The starting design is an 80-residue minibinder that lays two helices against the strands and loops of a phage head-tail adaptor from Eubacteriales. Every structure and every shift in binding described here is a computational prediction, with no measurement to confirm it.

Target sequence: MRFDTLAKVYKIEKISDGQGGYIEDKNFYKDIYCNKSSLRLEKQIQIFGVANYESINIITMDEIDVKSFYILINGIYYKSISKPKRVKNKTYITLDVLEHAS

Starting binder: GKKEAKEVEQLLEEVDDIDMPVYKVYRPIVKRLRKAEKNGASKAEIARIDRERQKVNDIQEPITRVAFALWEMLKKAEAQ

Backbone model:
């Protein structure tokens, strides 16, 4: 694992649909370098019985000052499921898989 | 709980302190590799830089696994 995965971060903005609802628009925010982890086998077994087994974690040295965002990594879009946690020089993020980029 | 979450967060800070010197060696190698790839460097040059990166990555791998484990623990503690 390494902090050399280049990922594109897109912030999520809500735009009124004119009918009392809204749509989500994603706008490019920044490129980051990150370390992406697959869950270890033991944790995958635990997660499959409880929660979202397609979630991943990433660690980056870059700051992410937005609460809702998508990240594109190696052709796959992931959505933030909580705001990033900053601990000293690292940012920790948990993401759900959304779709493959076309 | 909050007490447990605070303790895990302190451990994450300690892990960052341990990891930072290794990361400072690692990141310039990655930047050189990315630049060489972008500039169309020879396969031999790319392979040489990648070997340098891999040696540092082997040192960093156990530290990174601890960081991910602590992050999972922090999320669990905060959910309680």
């Amino acid at each position: 694992m390494r902090f050399d995965t280049l990922a594109k971060v897109y912030k999520i903005e809500k735009i009124s649909d004119g009918q009392g609802g809204y749509i989500e628009d994603k706008n490019f925010y920044k490129d980051i370098y990150c370390n992406k982890s697959s869950l270890r086998l033991e944790k995958q077994i635990q997660i499959f019985g409880v929660a979202n087994y397609e979630s991943i974690n990433i660690i980056t040295m870059d700051e992410i000052d937005v609460k809702s965002f998508y990240i594109l990594i190696n052709g796959i879009y992931y959505k933030s499921i909580s705001k990033p946690k900053r601990v000293k020089n690292k940012t920790y993020i948990t993401l759900d898989v959304l779709e493959h980029a076309s | 709980g909050k007490k447990e979450a605070k303790e895990v967060e302190q451990l994450l800070e300690e892990v960052d302190d341990i990891d930072m010197p290794v990361y400072k060696v690692y990141r310039p190698i990655v930047k050189r590799l990315r630049k060489a790839e972008k500039n169309g460097a020879s396969k031999a040059e790319i392979a040489r830089i990648d070997r340098e990166r891999q040696k540092v990555n082997d040192i960093q791998e156990p530290i990174t696994r601890v960081a991910f484990a602590l992050w999972e623990m922090l999320k669990k503690a905060e959910a309680q």

On binder helix 1, Glu9, Asp16, Asp17 and Asp19 form salt bridges with a basic patch made of target Lys85, Lys88 and Lys90. On helix 2, Phe68 rests against target Met1, Asn57 and Ile59, and Trp71 against target Asn57, Lys85 and Tyr92. Each candidate changes the best binder so far, the incumbent, and is compared with it.

The first candidate puts alanine in place of Gln60 on helix 2, and is predicted to bind worse than the start. Gln60 only grazes target Phe3, and the variant cannot be placed on the target reliably, so the cause is unclear. Gln60 stays.

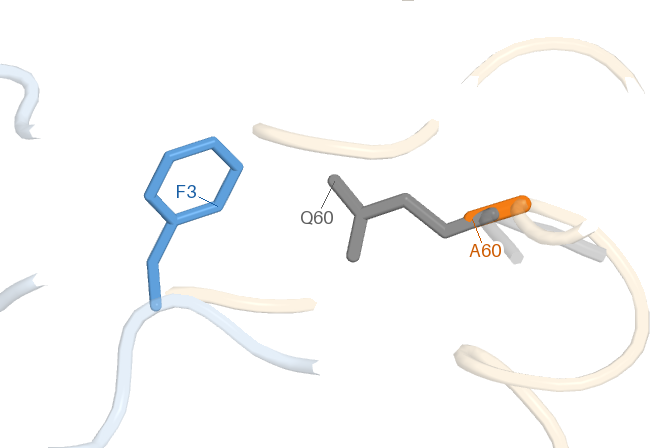
Alanine in place of Gln60, overlaid on the earlier pose near target Phe3, with the old side chain gray, the new one orange and target residues blue. These views use one predicted model apiece and draw its polar contacts as dashes; the text follows the consensus of the predictions, so the two can differ.

Modelling threonine in place of binder Asn57 suggests essentially unchanged binding. This helix 2 position trades a glancing contact with target Arg2 for packing against Phe3, while binder Thr64 loses target Met1. The effects may cancel, and the change is not kept.

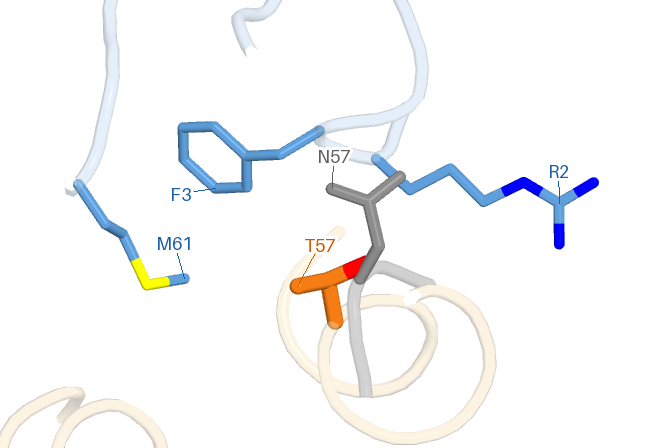
Threonine in place of binder Asn57, with target Arg2, Phe3 and Met61.

With glutamine in place of Arg27 and tyrosine in place of Phe68, predicted engagement is comparable to the incumbent's. Arg27, on helix 1, has no steady partner, and glutamine merely brushes target Met61 and Asp62. Tyrosine keeps the ring's contacts with target Met1, Asn57 and Ile59, with no evident role for its hydroxyl. Neither is adopted.

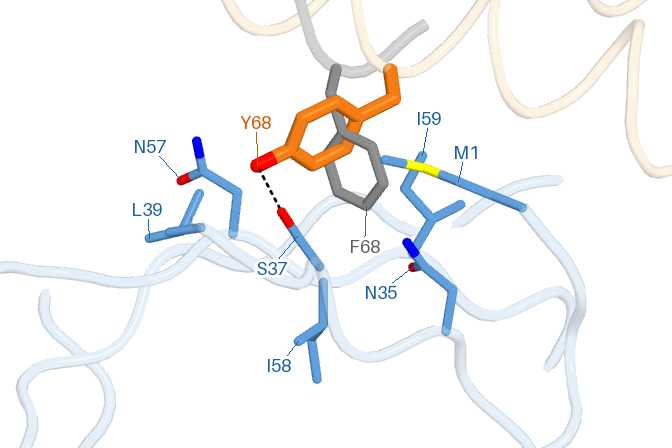
Tyrosine in place of Phe68, near target Met1, Asn57 and Ile59.

With lysine in place of Glu13 on helix 1, the binder is expected to bind about as tightly. Either side chain lies against target Val87, and binder Asp19 gains a hydrogen bond to target Asn89. The Val87 contact probably uses the aliphatic stem, whatever the charge at its tip. Glu13 remains.

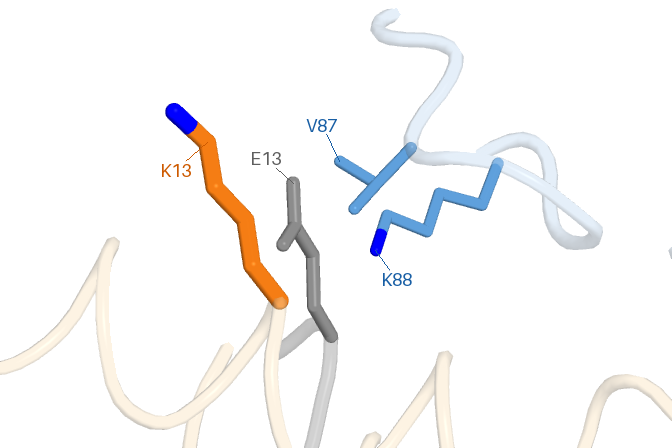
Lysine in place of Glu13, beside target Val87 and Lys88.

The candidate with glutamine in place of Leu12 on helix 1 is computed to be a roughly equivalent binder. Glutamine preserves leucine's contact with target Tyr92 and adds a hydrogen bond to Lys85. Elsewhere, binder Asp19 and Arg27 pair with target Asn89 and Glu63 respectively, but binder Arg34 nears the like-charged target Lys30. The extra polar contacts bring no clear advantage, and Leu12 stays.

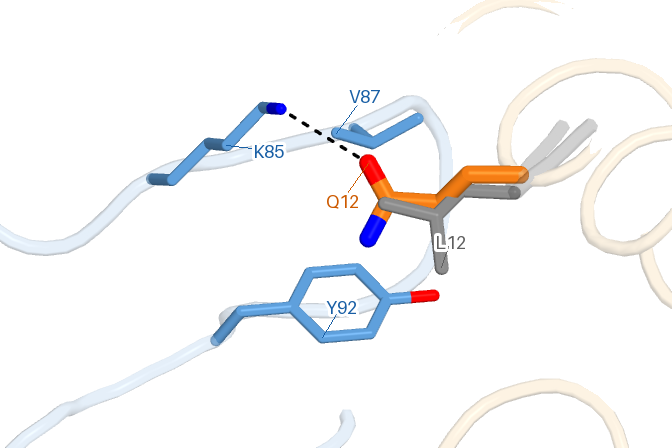
Glutamine in place of Leu12, with target Lys85, Val87 and Tyr92.

Next to the incumbent, a candidate with aspartate in place of Gln54 and phenylalanine in place of Trp71 is predicted to bind far better. Position 54, also on helix 2, has no steady target contact either way. The smaller ring at 71 keeps target Asn57 and Tyr92 but leaves Lys85. Binder Asp19 and Arg34 now lean on target Lys90 and Tyr33 respectively, while binder Glu13 loses target Val87 and Thr64 loses target Met1. Phenylalanine may seat better against the strands, though neither change is tested alone. Both are carried forward.

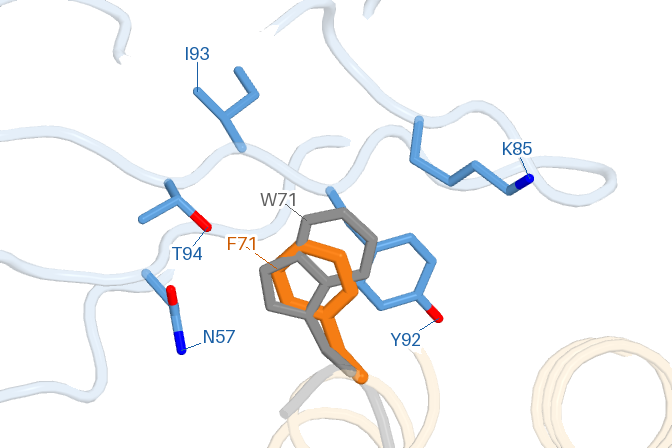
Phenylalanine in place of Trp71, near target Asn57, Lys85 and Tyr92.

Modelling asparagine in place of Asp16 with threonine in place of Tyr23, both on helix 1, suggests much poorer binding. Asp16 has a salt bridge to target Lys90 and a hydrogen bond to Asn89, whereas the neutral amide bonds to target Tyr92 and the Val87 backbone. Threonine still touches target Met61, as tyrosine does, but binder Met20 loses that contact. The missing charge is a plausible cause, although the missing ring may contribute. Both changes are dropped.

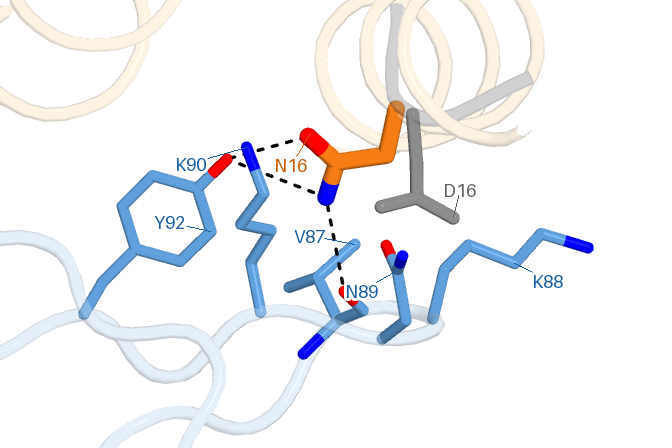
Asparagine in place of Asp16, with target Val87, Asn89, Lys90 and Tyr92.

Aspartate in place of Glu13 leaves predicted engagement comparable. In this incumbent Glu13 rests on target Lys88, and the shorter acid does so too while adding a salt bridge. Exposed ion pairs compete with water, which may be why this one adds so little. The incumbent stands.

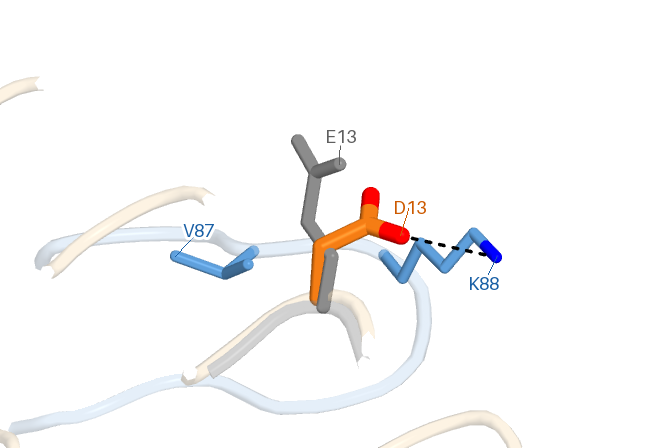
Aspartate in place of Glu13, beside target Val87 and Lys88.

With lysine in place of Glu45 on helix 2, the binder is expected to bind more tightly. Neither residue contacts the target steadily, so direct contacts do not explain the gain. The charge reversal might act through the binder's own fold or through longer-range electrostatics. This candidate becomes the incumbent.

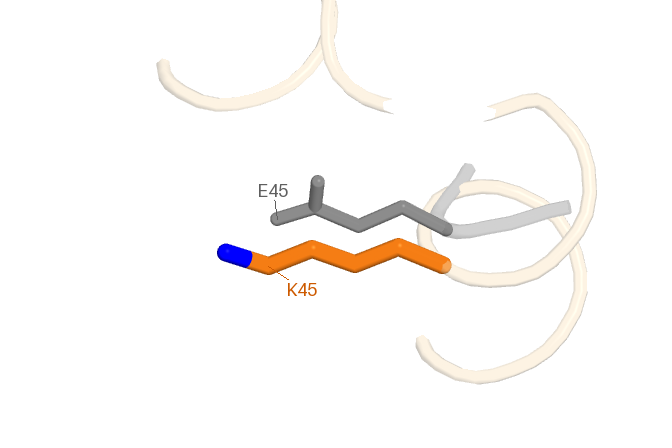
Lysine in place of Glu45, with the old binder overlaid on the new pose and no target residue close enough to draw.

The candidate with methionine in place of Glu13 and valine in place of Phe68 is computed to be about equivalent. Methionine keeps target Lys88 and adds Val87. In the current incumbent Phe68 spreads over target Asn35, Lys36, Ser37, Asn57, Ile58 and Ile59, whereas valine only skims Ser38, Asn57 and Ile59. Either the ring matters less than its footprint implies or methionine compensates. Neither is kept.

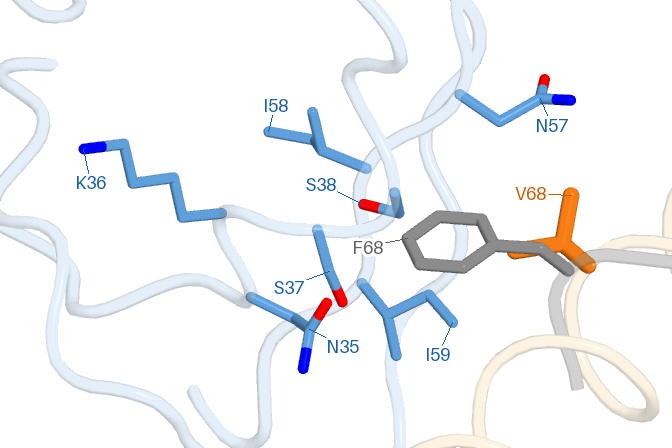
Valine in place of Phe68, with target Asn35 to Ser38 and Asn57 to Ile59.

Next to the incumbent, a candidate with aspartate in place of Glu13 and tyrosine in place of Asp19 is predicted to bind far worse. Asp13 again pairs with target Lys88. Tyrosine lies against target Phe3 and Lys90, but forfeits Asp19's salt bridge to Lys90 and its hydrogen bond to the target's Met1 backbone. Since Asp13 alone is neutral in the previous incumbent, position 19 is the likelier cause. The pair is discarded.

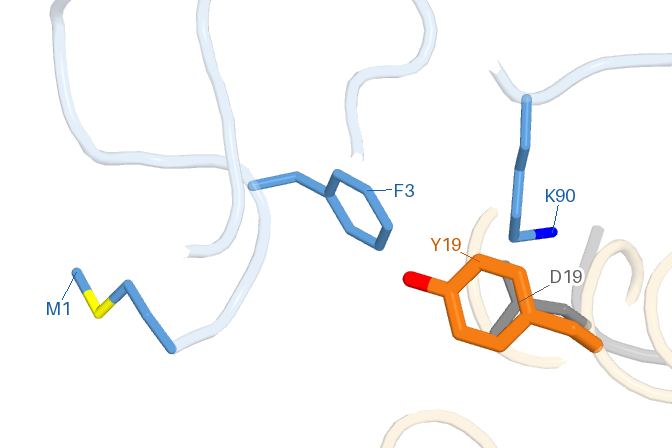
Tyrosine in place of Asp19, with target Met1, Phe3 and Lys90.

Modelling arginine in place of Lys55 on helix 2 suggests poorer binding. The charge is conserved and neither side chain holds a target contact, so the interface offers no explanation. Lys55 stays.

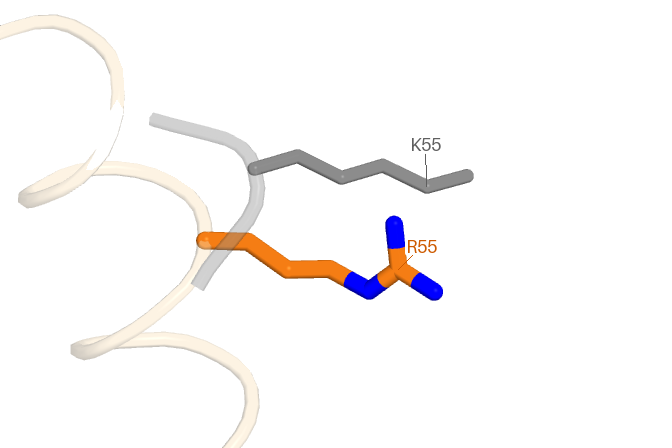
Arginine in place of Lys55, with no target residue near enough to show.

With tryptophan in place of Phe68, predicted engagement falls sharply. The indole keeps target Ser37 and Asn57 to Ile59, loses Lys36, reaches Met1 and hydrogen-bonds to Asn35. Binder Arg34 and Asn57 also gain hydrogen bonds to the target. These contacts do not account for the loss, though the bulkier ring may strain the fit. Phe68 is retained.

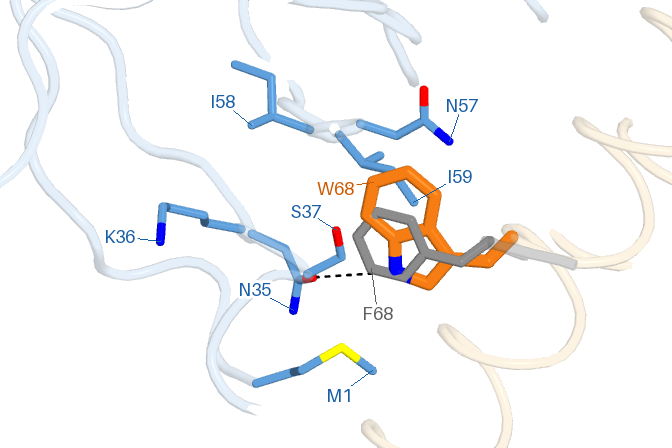
Tryptophan in place of Phe68, among target Met1, Asn35 to Ser37 and Asn57 to Ile59.

With glutamine in place of Tyr26 on helix 1, the binder is expected to bind about as tightly. Tyrosine sits against target Arg2, while glutamine makes only faint contact with Met1 and Arg2, so that ring contact seems dispensable. The incumbent is unchanged.

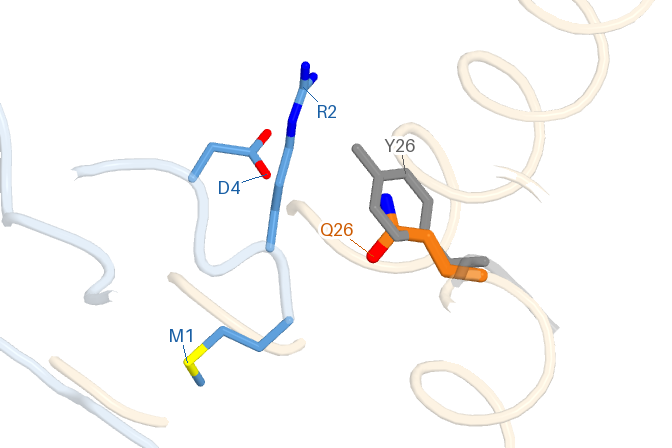
Glutamine in place of Tyr26, near target Met1, Arg2 and Asp4.

The candidate with glutamate in place of Asp16 is computed to be a much weaker binder. Glutamate touches target Val87 and Lys90 and hydrogen-bonds to Tyr92 and the Asn89 backbone, but lacks aspartate's salt bridge to Lys90. Binder Asp19 also stops packing against that lysine. The extra methylene probably puts the charge out of position, and Asp16 stays.

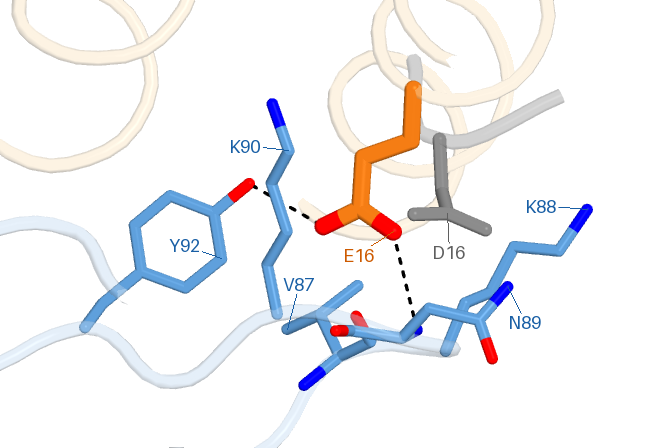
Glutamate in place of Asp16, with target Val87, Asn89, Lys90 and Tyr92.

Next to the incumbent, a candidate with aspartate in place of Thr64 and asparagine in place of Phe68 is predicted to bind about equally well. Thr64, on helix 2, rests on target Met1 and Asn35. Aspartate keeps Met1, forms a salt bridge with target Arg2, and hydrogen-bonds to Asn35 and the Arg2 backbone. Asn68 exchanges the ring's broad packing for a hydrogen bond to target Asn35, and binder Lys75 loses its bond to target Thr94. The polar gains may offset these losses. Neither change is adopted.

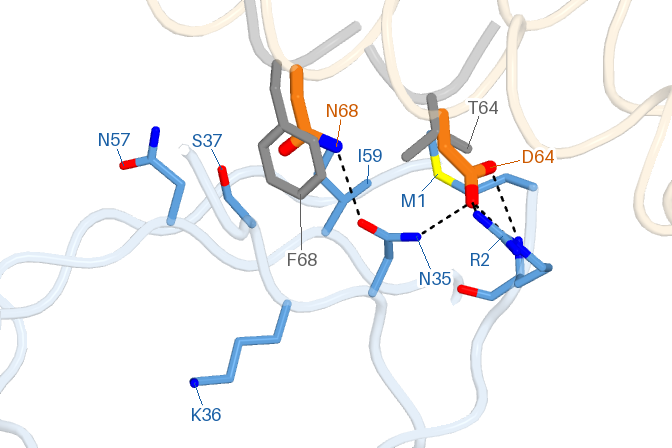
Aspartate in place of Thr64 and asparagine in place of Phe68, near target Met1, Arg2 and Asn35.

Modelling methionine in place of Asp19 suggests poorer binding. Like tyrosine, it contacts target Phe3 and Lys90 but gives up the Lys90 salt bridge and the hydrogen bond to the Met1 backbone. Nonpolar packing appears to be a poor substitute for the carboxylate here, and Asp19 remains.

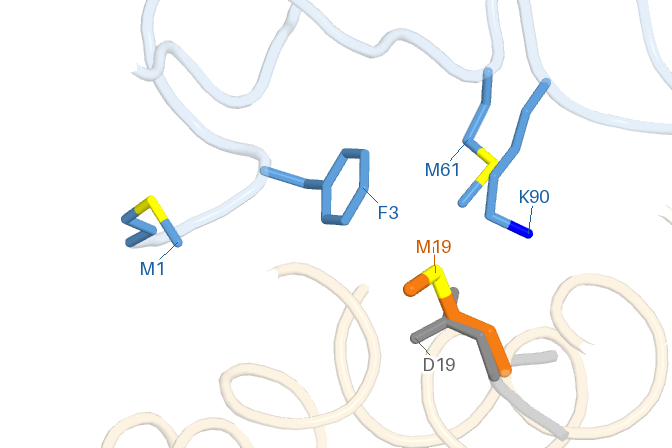
Methionine in place of Asp19, with target Met1, Phe3, Met61 and Lys90.

With aspartate in place of Phe68 and alanine in place of Phe71, predicted engagement is greatly reduced. Neither new residue holds the target, so Phe68's broad footprint disappears along with Phe71's packing against target Asn57, Tyr92 and Ile93. The binder shifts, its Glu9 losing target Lys85 and its Leu12 losing target Val87 and Tyr92. Other candidates tolerate small residues at 68, which points toward the loss of Phe71, the new charge or the removal of both rings together. The incumbent stays.

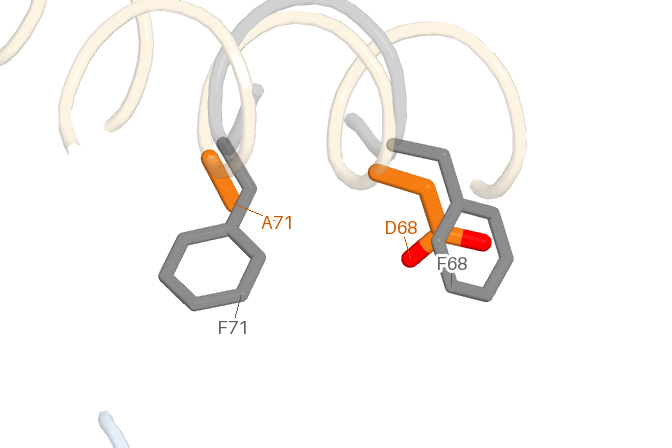
Aspartate in place of Phe68 and alanine in place of Phe71, with the old binder overlaid on the new pose and no target residue close enough to draw.

The best design overall carries lysine in place of Glu45, aspartate in place of Gln54 and phenylalanine in place of Trp71. It is predicted to bind far better than the start, and its interface is modelled with confidence.

Final binder: GKKEAKEVEQLLEEVDDIDMPVYKVYRPIVKRLRKAEKNGASKAKIARIDRERDKVNDIQEPITRVAFALFEMLKKAEAQ

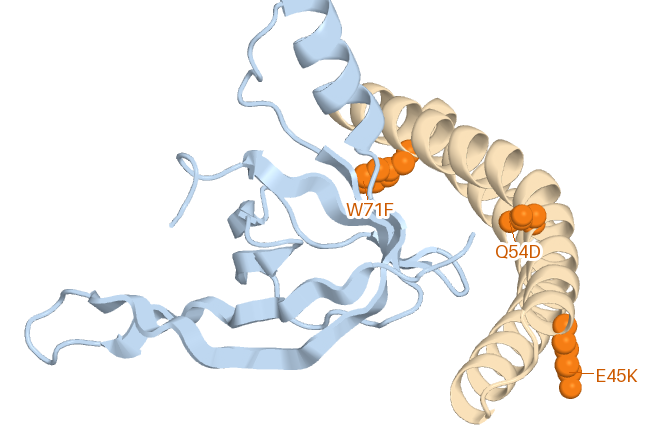
The whole final complex, with the target pale blue, the binder pale orange and the side chains that differ from the start as orange spheres.

Against this target, the predictions favor an acidic face on helix 1 opposite target Lys85, Lys88 and Lys90. The strongest case is for aspartate at binder positions 16 and 19, both paired with Lys90. At 16 even glutamate fares badly, and at 19 the candidates with larger, uncharged side chains lose ground. Binder Leu12, Met20 and Tyr23 supply the surrounding packing, while position 13 accepts varied chemistry and positions 12 and 26 tolerate glutamine.

On helix 2, the predictions favor phenylalanine at 71 against target Asn57, Tyr92 and Ile93, although its benefit is seen only together with Asp54. Position 68 suits phenylalanine and accepts tyrosine, valine or asparagine alongside other changes, but tryptophan there is disfavored, as is replacing the rings at 68 and 71 with aspartate and alanine. The models also prefer binder Gln60, which ends up bonded to the target's Met1 backbone, and lysines at 45 and 55, for reasons the contacts do not reveal. Extra hydrogen bonds or salt bridges do not by themselves signal better predicted binding.